# Designing a minibinder for a DUF4288 protein

The target is a DUF4288 domain-containing protein from Roseburia sp. 1XD42-69.

Target sequence: MKYYHAAPREIMVKIAGEGIIKKSWDGMVYLCKEAVDSCKFLIMRGMKEMSVIEIELDENEVAESYDHSEAFFKCKAYMHNGDIKLTGKERIWDYSFNV

Starting binder: MESIIERLIARIEEDPDAGPMLVAVLEQLRELRDELRTGSGSEEARRRRRRELAYMLREMRRRAERHNPELAELIAEVIRYLQ

Here is the predicted structure of the unmutated complex.
């Protein structure tokens, strides 16, 4: 199953160089099932420039997050418990959002 | 007091986390900061904001304790300020 993680571009460079997505403040890595959806939470924090990485995970490696309004954001969010190790073959690309 | 709010805002802004909880927490912290700087807003709105923020921070603190105890302690300081 394909999942998408967004990060600021400079952080994504570090992720690719180290080969790992490190867990966040609560021990989780946050994901979405669509690339643009993964960007929505960073956009709402005020970010305009970010990168997305496409990651293959089994459905049993992720849990759904209910921290947000699906009605407002029009998406579901998922979380992986702990760091995600990369294969080095993952697709990475950039997004720029206007305001 | 204002510096502790600003410290937590800065700490959250440094976190590259793409997850949804930080969106709501950051919004409320920024509004509290602006309230403290200007004194604007009704007493009812101020009380509601502080109550809602304290609720979210208690949940955030609980989830941070295992993986980021320094963040959890900073959150605890802000919760004490809101009480």
């Amino acid at each position: 199953m394909k999942y998408y993680h967004a990060a600021p571009r400079e952080i994504m460079v570090k992720i690719a160089g180290e080969g790992i997505i490190k867990k966040s403040w609560d021990g989780m890595v946050y994901l979405c099932k669509e690339a643009v959806d993964s960007c929505k939470f960073l956009i709402m924090r005020g970010m305009k420039e970010m990168s997305v990485i496409e990651i293959e995970l089994d459905e049993n490696e992720v849990a759904e997050s209910y921290d947000h309004s699906e009605a407002f954001f029009k998406c579901k969010a998922y979380m992986h418990n702990g760091d995600i190790k990369l294969t080095g073959k993952e697709r990475i690309w950039d997004y720029s959002f206007n305001v | 007091m204002e510096s502790i709010i600003e410290r937590l805002i800065a700490r959250i802004e440094e976190d590259p986390d793409a997850g949804p909880m930080l969106v709501a927490v950051l919004e409320q912290l920024r509004e509290l900061r602006d309230e403290l700087r200007t004194g604007s807003g009704s007493e009812e709105a101020r009380r509601r904001r502080r109550r809602e923020l304290a609720y979210m921070l208690r949940e955030m603190r609980r989830r941070a304790e295992r993986h980021n105890p320094e963040l959890a302690e900073l959150i605890a300081e802000v919760i004490r300020y809101l009480q």

All structures and binding changes here are computed predictions, unconfirmed by measurement.

## 1. G19F

Problem: What does G19F do in the loop before the binder's second helix?

Solution: Predicted affinity falls sharply. Gly19 only grazes target Tyr30 and Phe41, and the variant has no reliable pose. A large ring probably cannot fit here.

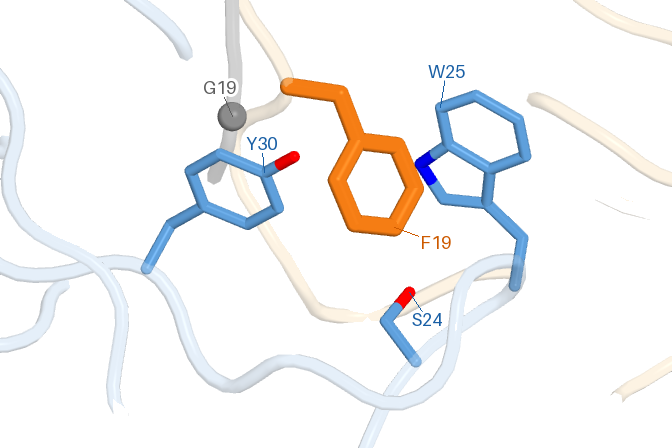
G19F near target Trp25 and Tyr30, with old side chains gray, new ones orange and target residues blue. The close-ups each come from a single predicted structure, whose polar contacts are dashed; the description keeps to bonds found in a majority of the models.

## 2. A18I, R63S, H67F

Problem: What if loop substitution A18I joins R63S and H67F in the third helix?

Solution: The variant ranks far lower, with no dependable pose. In the template, Ala18 touches target Leu42, and His67 touches target Asp26 and Gly27. Arg63 forms salt bridges with target Asp26 and Asp67, which serine cannot replace, but the blame cannot be apportioned.

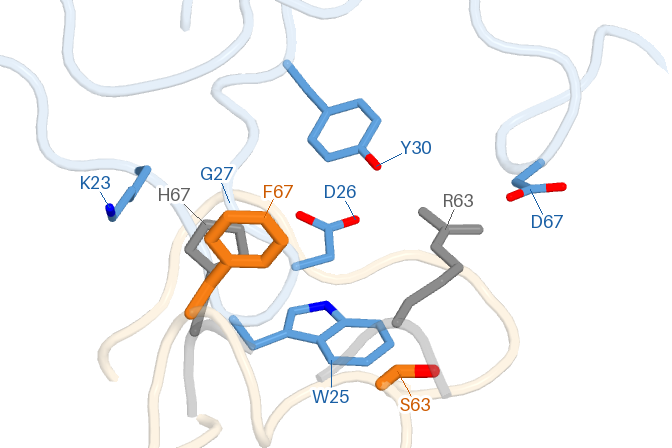
H67F and R63S near target Asp26, Gly27 and Asp67.

## 3. L26F

Problem: How does L26F, in the second helix, fare?

Solution: It is predicted to weaken binding. Leu26 rests against target Arg45, whereas phenylalanine hardly reaches it. Branched leucine seems to fit better than a flat ring, even though binder Asp15 gains a hydrogen bond to the target's Trp25 backbone.

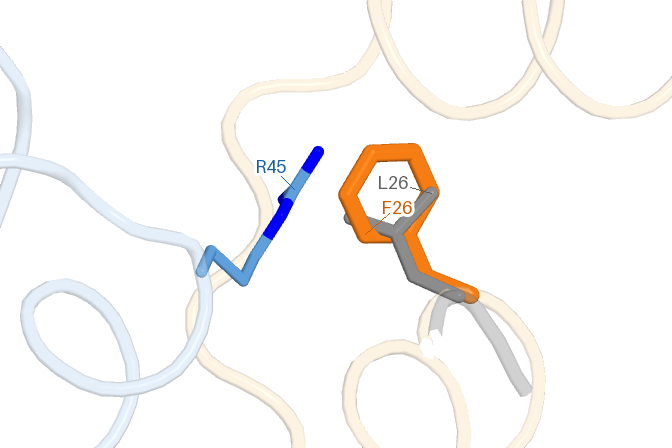
L26F beside target Arg45.

## 4. P16F, A64L, H67Y

Problem: What follows from P16F in the loop, with A64L and H67Y in the third helix?

Solution: Predicted affinity decreases greatly, and no pose is trustworthy. Pro16 originally meets target Pro8 and Ile11, Ala64 meets target Trp25, and His67 meets target Asp26 and Gly27. All the replacements are larger, so crowding is plausible.

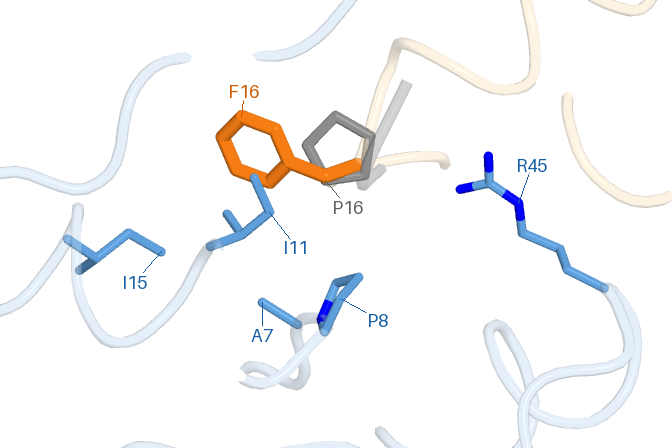
P16F near target Pro8 and Ile11.

## 5. L22I, R63K, A64I

Problem: What do the helical substitutions L22I, R63K and A64I do together?

Solution: They are expected to reduce affinity greatly. All the original residues lie against target Trp25, and the variant finds no convincing pose. Isoleucine's branching may distort this pocket, or lysine may fail to reproduce arginine's hydrogen bonding.

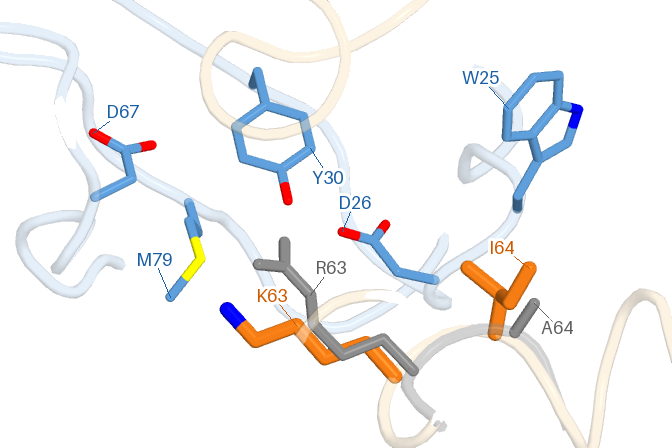
R63K and A64I near target Trp25, Asp26 and Asp67.

## 6. L22R

Problem: How does the second helix respond to L22R?

Solution: The variant ranks much lower. Leu22 provides a hydrophobic surface for target Trp25, and with arginine the pose becomes uncertain. A charge is probably costly here, particularly with target Arg45 nearby.

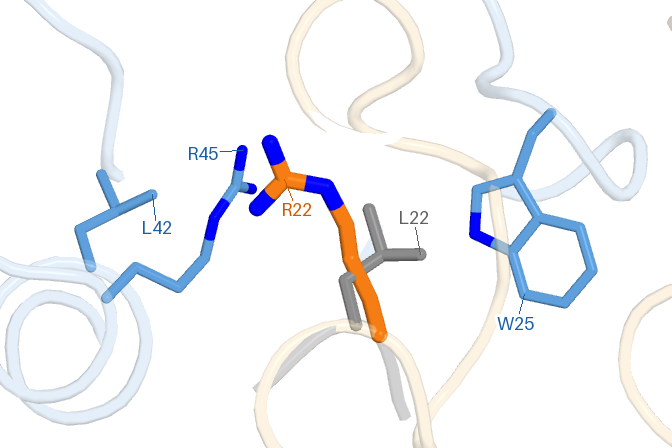
L22R laid onto the template's pose, near target Trp25, Leu42 and Arg45.

## 7. A18I

Problem: What does A18I do alone?

Solution: Predicted affinity falls. Residue 18 leaves target Leu42 for Trp25 and Arg45, making a backbone hydrogen bond to Trp25. Neighboring hydrogen bonds rearrange, while binder Pro20 loses target His68 and binder Met21 loses target Trp25. The new contacts apparently do not repay this disturbance.

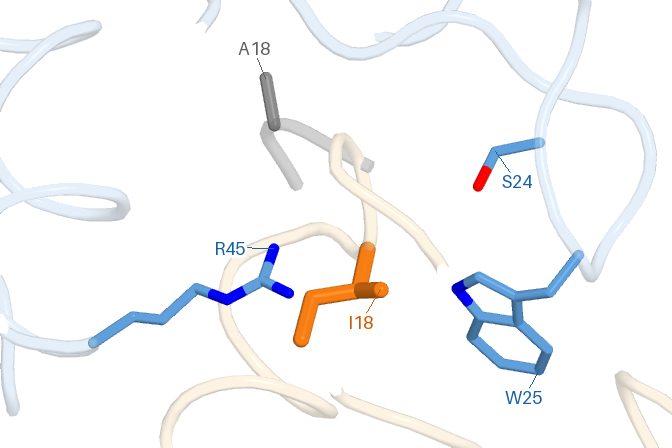
A18I near target Trp25 and Arg45, with the old binder laid onto the new pose.

## 8. D17G

Problem: What happens when D17G removes a loop side chain?

Solution: This is expected to reduce affinity. Asp17 lies against target Ser24, Trp25 and Tyr30 and hydrogen-bonds to Trp25. Glycine keeps only the backbone hydrogen bond to target Arg45, and it may also loosen the loop.

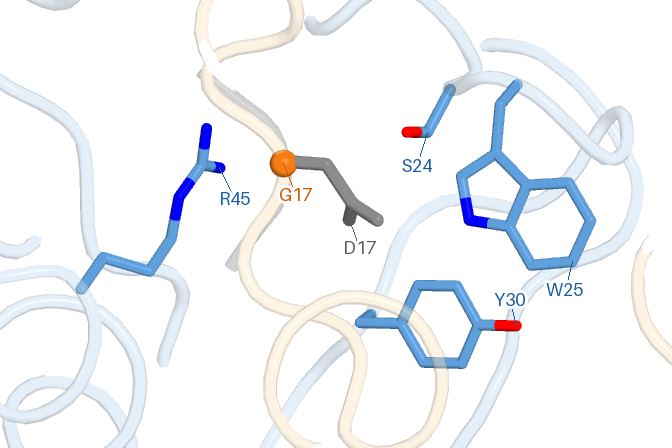
D17G near target Ser24, Trp25, Tyr30 and Arg45.

## 9. P20N

Problem: What is the effect of P20N at the start of the second helix?

Solution: Predicted affinity drops steeply, leaving no credible pose. Pro20 nestles among target Tyr30, Phe41, Asp67 and His68. Polar, flexible asparagine probably sacrifices both this fit against aromatic rings and proline's backbone restraint.

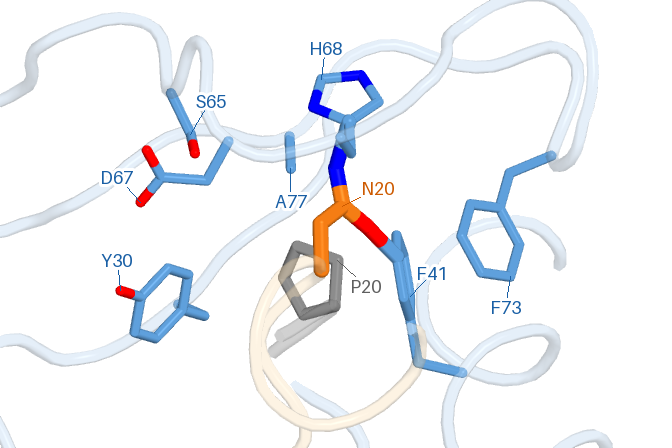
P20N among target Tyr30, Phe41, Asp67 and His68.

## 10. E13Q, L22G, V23W

Problem: How does E13Q in the first helix combine with L22G and V23W in the second?

Solution: The variant ranks lower, and its pose is unreliable. Glu13 only brushes target Arg45, but Leu22 supports target Trp25, and Val23 sits against target Phe41, Met44 and Arg45. Glycine may leave a cavity and tryptophan may clash, though neither is tested alone.

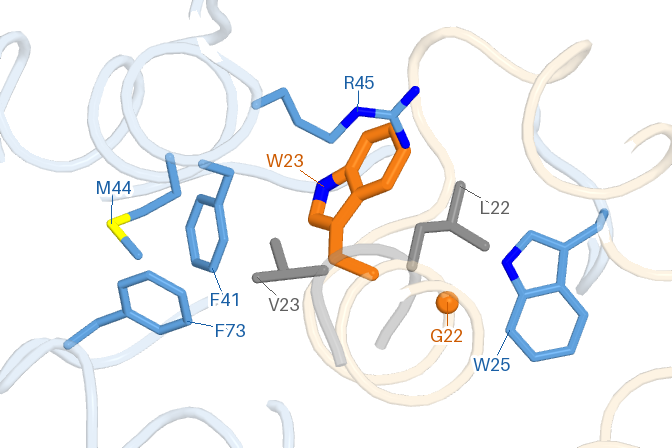
V23W and L22G near target Trp25, Phe41, Met44 and Arg45.

## 11. D15P

Problem: What does D15P do to the loop?

Solution: It is predicted to weaken binding severely, and no firm pose emerges. Asp15 hydrogen-bonds to target Ser24 and, through its backbone, to target Arg45. Proline lacks a polar side chain and may bend the backbone out of position.

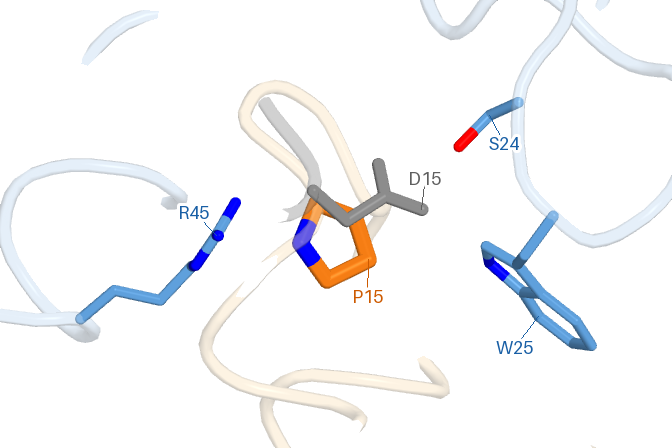
D15P near target Ser24, Trp25 and Arg45.

## 12. V23A

Problem: What comes of V23A in the second helix?

Solution: Predicted affinity rises greatly, and this variant becomes the template. Alanine retains valine's contacts with target Phe41, Met44 and Arg45, while binder Asp17 comes close to the like-charged target Asp26. These contacts do not explain the gain. Alanine may relieve crowding or stabilize the helix.

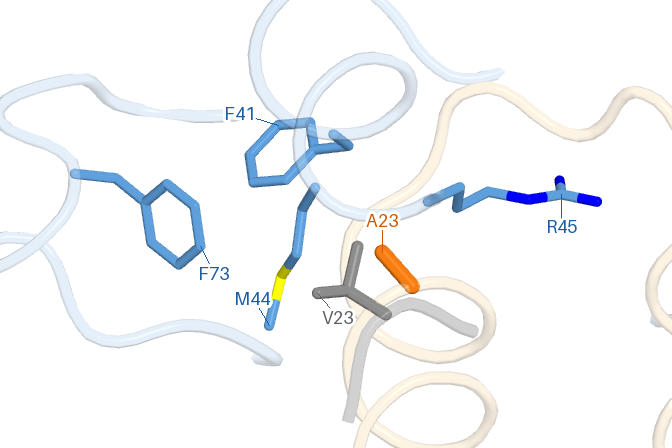
V23A against target Phe41, Met44 and Arg45.

## 13. M21E, A24G, R63D

Problem: How do the helical substitutions M21E, A24G and R63D affect this template?

Solution: Predicted affinity decreases sharply, with no reliable pose. Met21 contacts target Trp25 and Asp67, Ala24 skims target Met44, and Arg63 pairs with target Asp26 and Asp67. Acids facing this acidic patch probably repel it, and glycine may destabilize the helix.

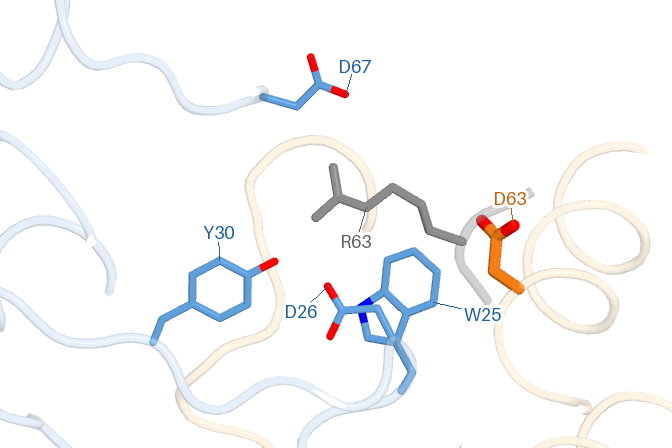
R63D near target Trp25, Asp26 and Asp67.

## 14. E13N, P16F, R30A

Problem: What if P16F accompanies E13N in the first helix and R30A in the second?

Solution: The variant ranks lower. Residue 13 remains marginal, and Phe16 keeps target Pro8 and Ile11 while adding Met47. However, binder Arg30's hydrogen bond to the target's Arg45 backbone disappears, as does binder Ala18's contact with target Leu42. These losses may outweigh the added packing.

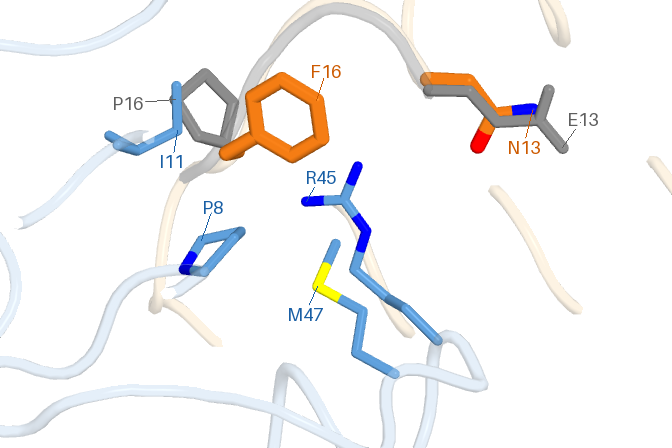
P16F and E13N near target Pro8, Ile11, Arg45 and Met47.

## 15. A18P

Problem: How does the loop respond to A18P?

Solution: Predicted affinity decreases. Proline keeps target Leu42 and adds His5 and Ala6, while binder Asp17 trades a hydrogen bond with target Ser24 for one with Trp25. The contacts offer no clear reason for the decline.

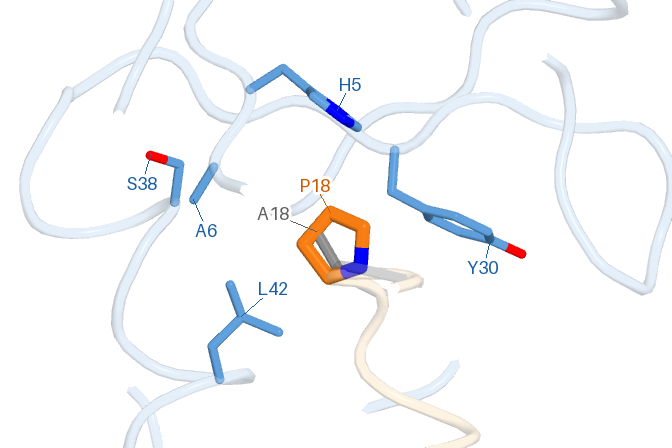
A18P near target His5, Ala6 and Leu42.

## 16. G19S

Problem: What does G19S do in the same loop?

Solution: Predicted affinity is essentially unchanged, so the template stays. Unlike glycine, serine hydrogen-bonds to target Trp25 and presses against Tyr30. Binder Asp17 loses its packing on both, so the changes may cancel.

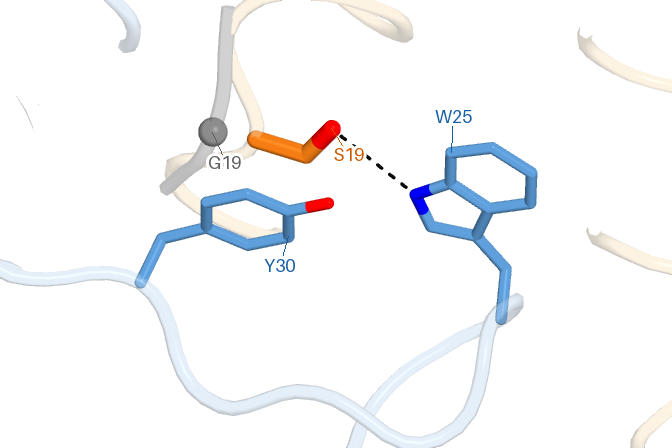
G19S beside target Trp25 and Tyr30.

## 17. A18P, G19S, E27M

Problem: What happens when A18P and G19S join E27M in the second helix?

Solution: The combination is expected to enhance affinity and becomes the template. Pro18 touches target His5, Tyr30 and Leu42, Ser19 hydrogen-bonds to target Trp25, and Met27 replaces glutamate against target Met44. Binder Asp17 moves away from target Asp26 but loses its Ser24 hydrogen bond and Trp25 packing.

Neither loop substitution helps alone. Methionine may suit its hydrophobic neighbor better, or the substitutions may cooperate; E27M is never tested separately.

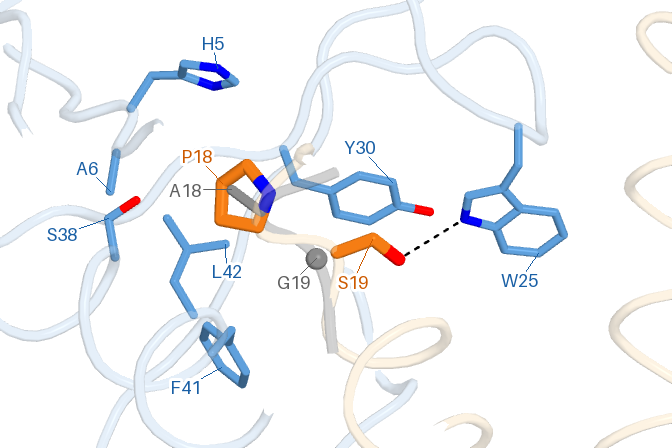
A18P and G19S near target His5, Trp25, Tyr30 and Leu42.

## 18. R63P

Problem: What does R63P do in the third helix?

Solution: The variant ranks far lower. Proline touches target Trp25 and Asp26 but loses arginine's salt bridges to Asp26 and Asp67 and its hydrogen bond to Tyr30. It may also kink the helix. New contacts elsewhere, including binder Leu71 against target Trp25, apparently cannot compensate.

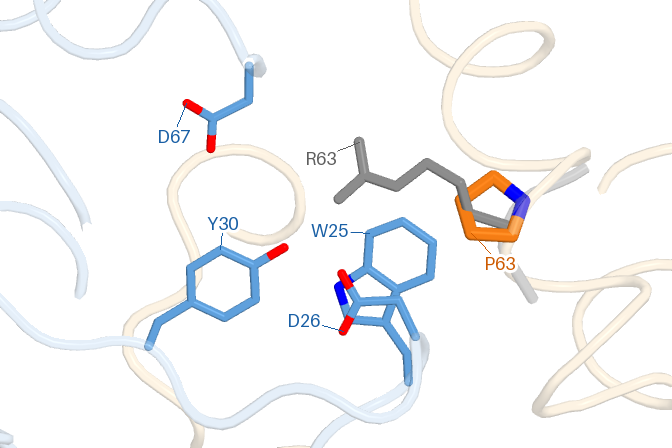
R63P near target Trp25, Asp26, Tyr30 and Asp67.

## What this target wants from a binder

The best design is variant 17, carrying A18P, G19S, V23A and E27M. It ranks far higher than the start, and its interface is predicted with confidence.

Final binder: MESIIERLIARIEEDPDPSPMLAAVLMQLRELRDELRTGSGSEEARRRRRRELAYMLREMRRRAERHNPELAELIAEVIRYLQ

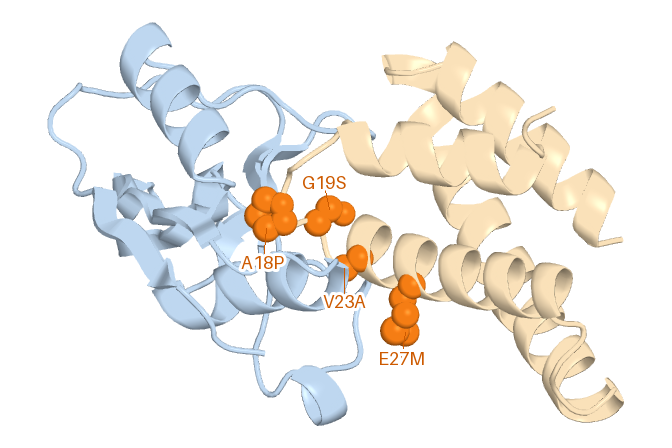
The final complex, with the target pale blue, the binder pale orange and substituted side chains as orange spheres.

The predictions favor surrounding target Trp25 with the binder's nonpolar Met21, Leu22, Met60 and Ala64, with Arg63 bridging target Asp26 and Asp67. Against the target helix bearing Phe41, Met44 and Arg45, they favor a small Ala23 and an aliphatic Leu26, with Pro20 fitted between target Phe41 and Tyr30.

In the binder's loop, they favor keeping Asp15 for hydrogen bonding and Asp17 for its contacts with target Ser24 and Tyr30. Pro18, Ser19 and the helical Met27 are supported only as a set.

They disfavor aromatic rings at binder positions 19 and 26, isoleucine at 18, arginine at 22, proline at 15 or 63, and, less conclusively, acids facing the target's aspartates. Extra contacts alone do not ensure higher predicted affinity: the largest gain comes from making a side chain smaller.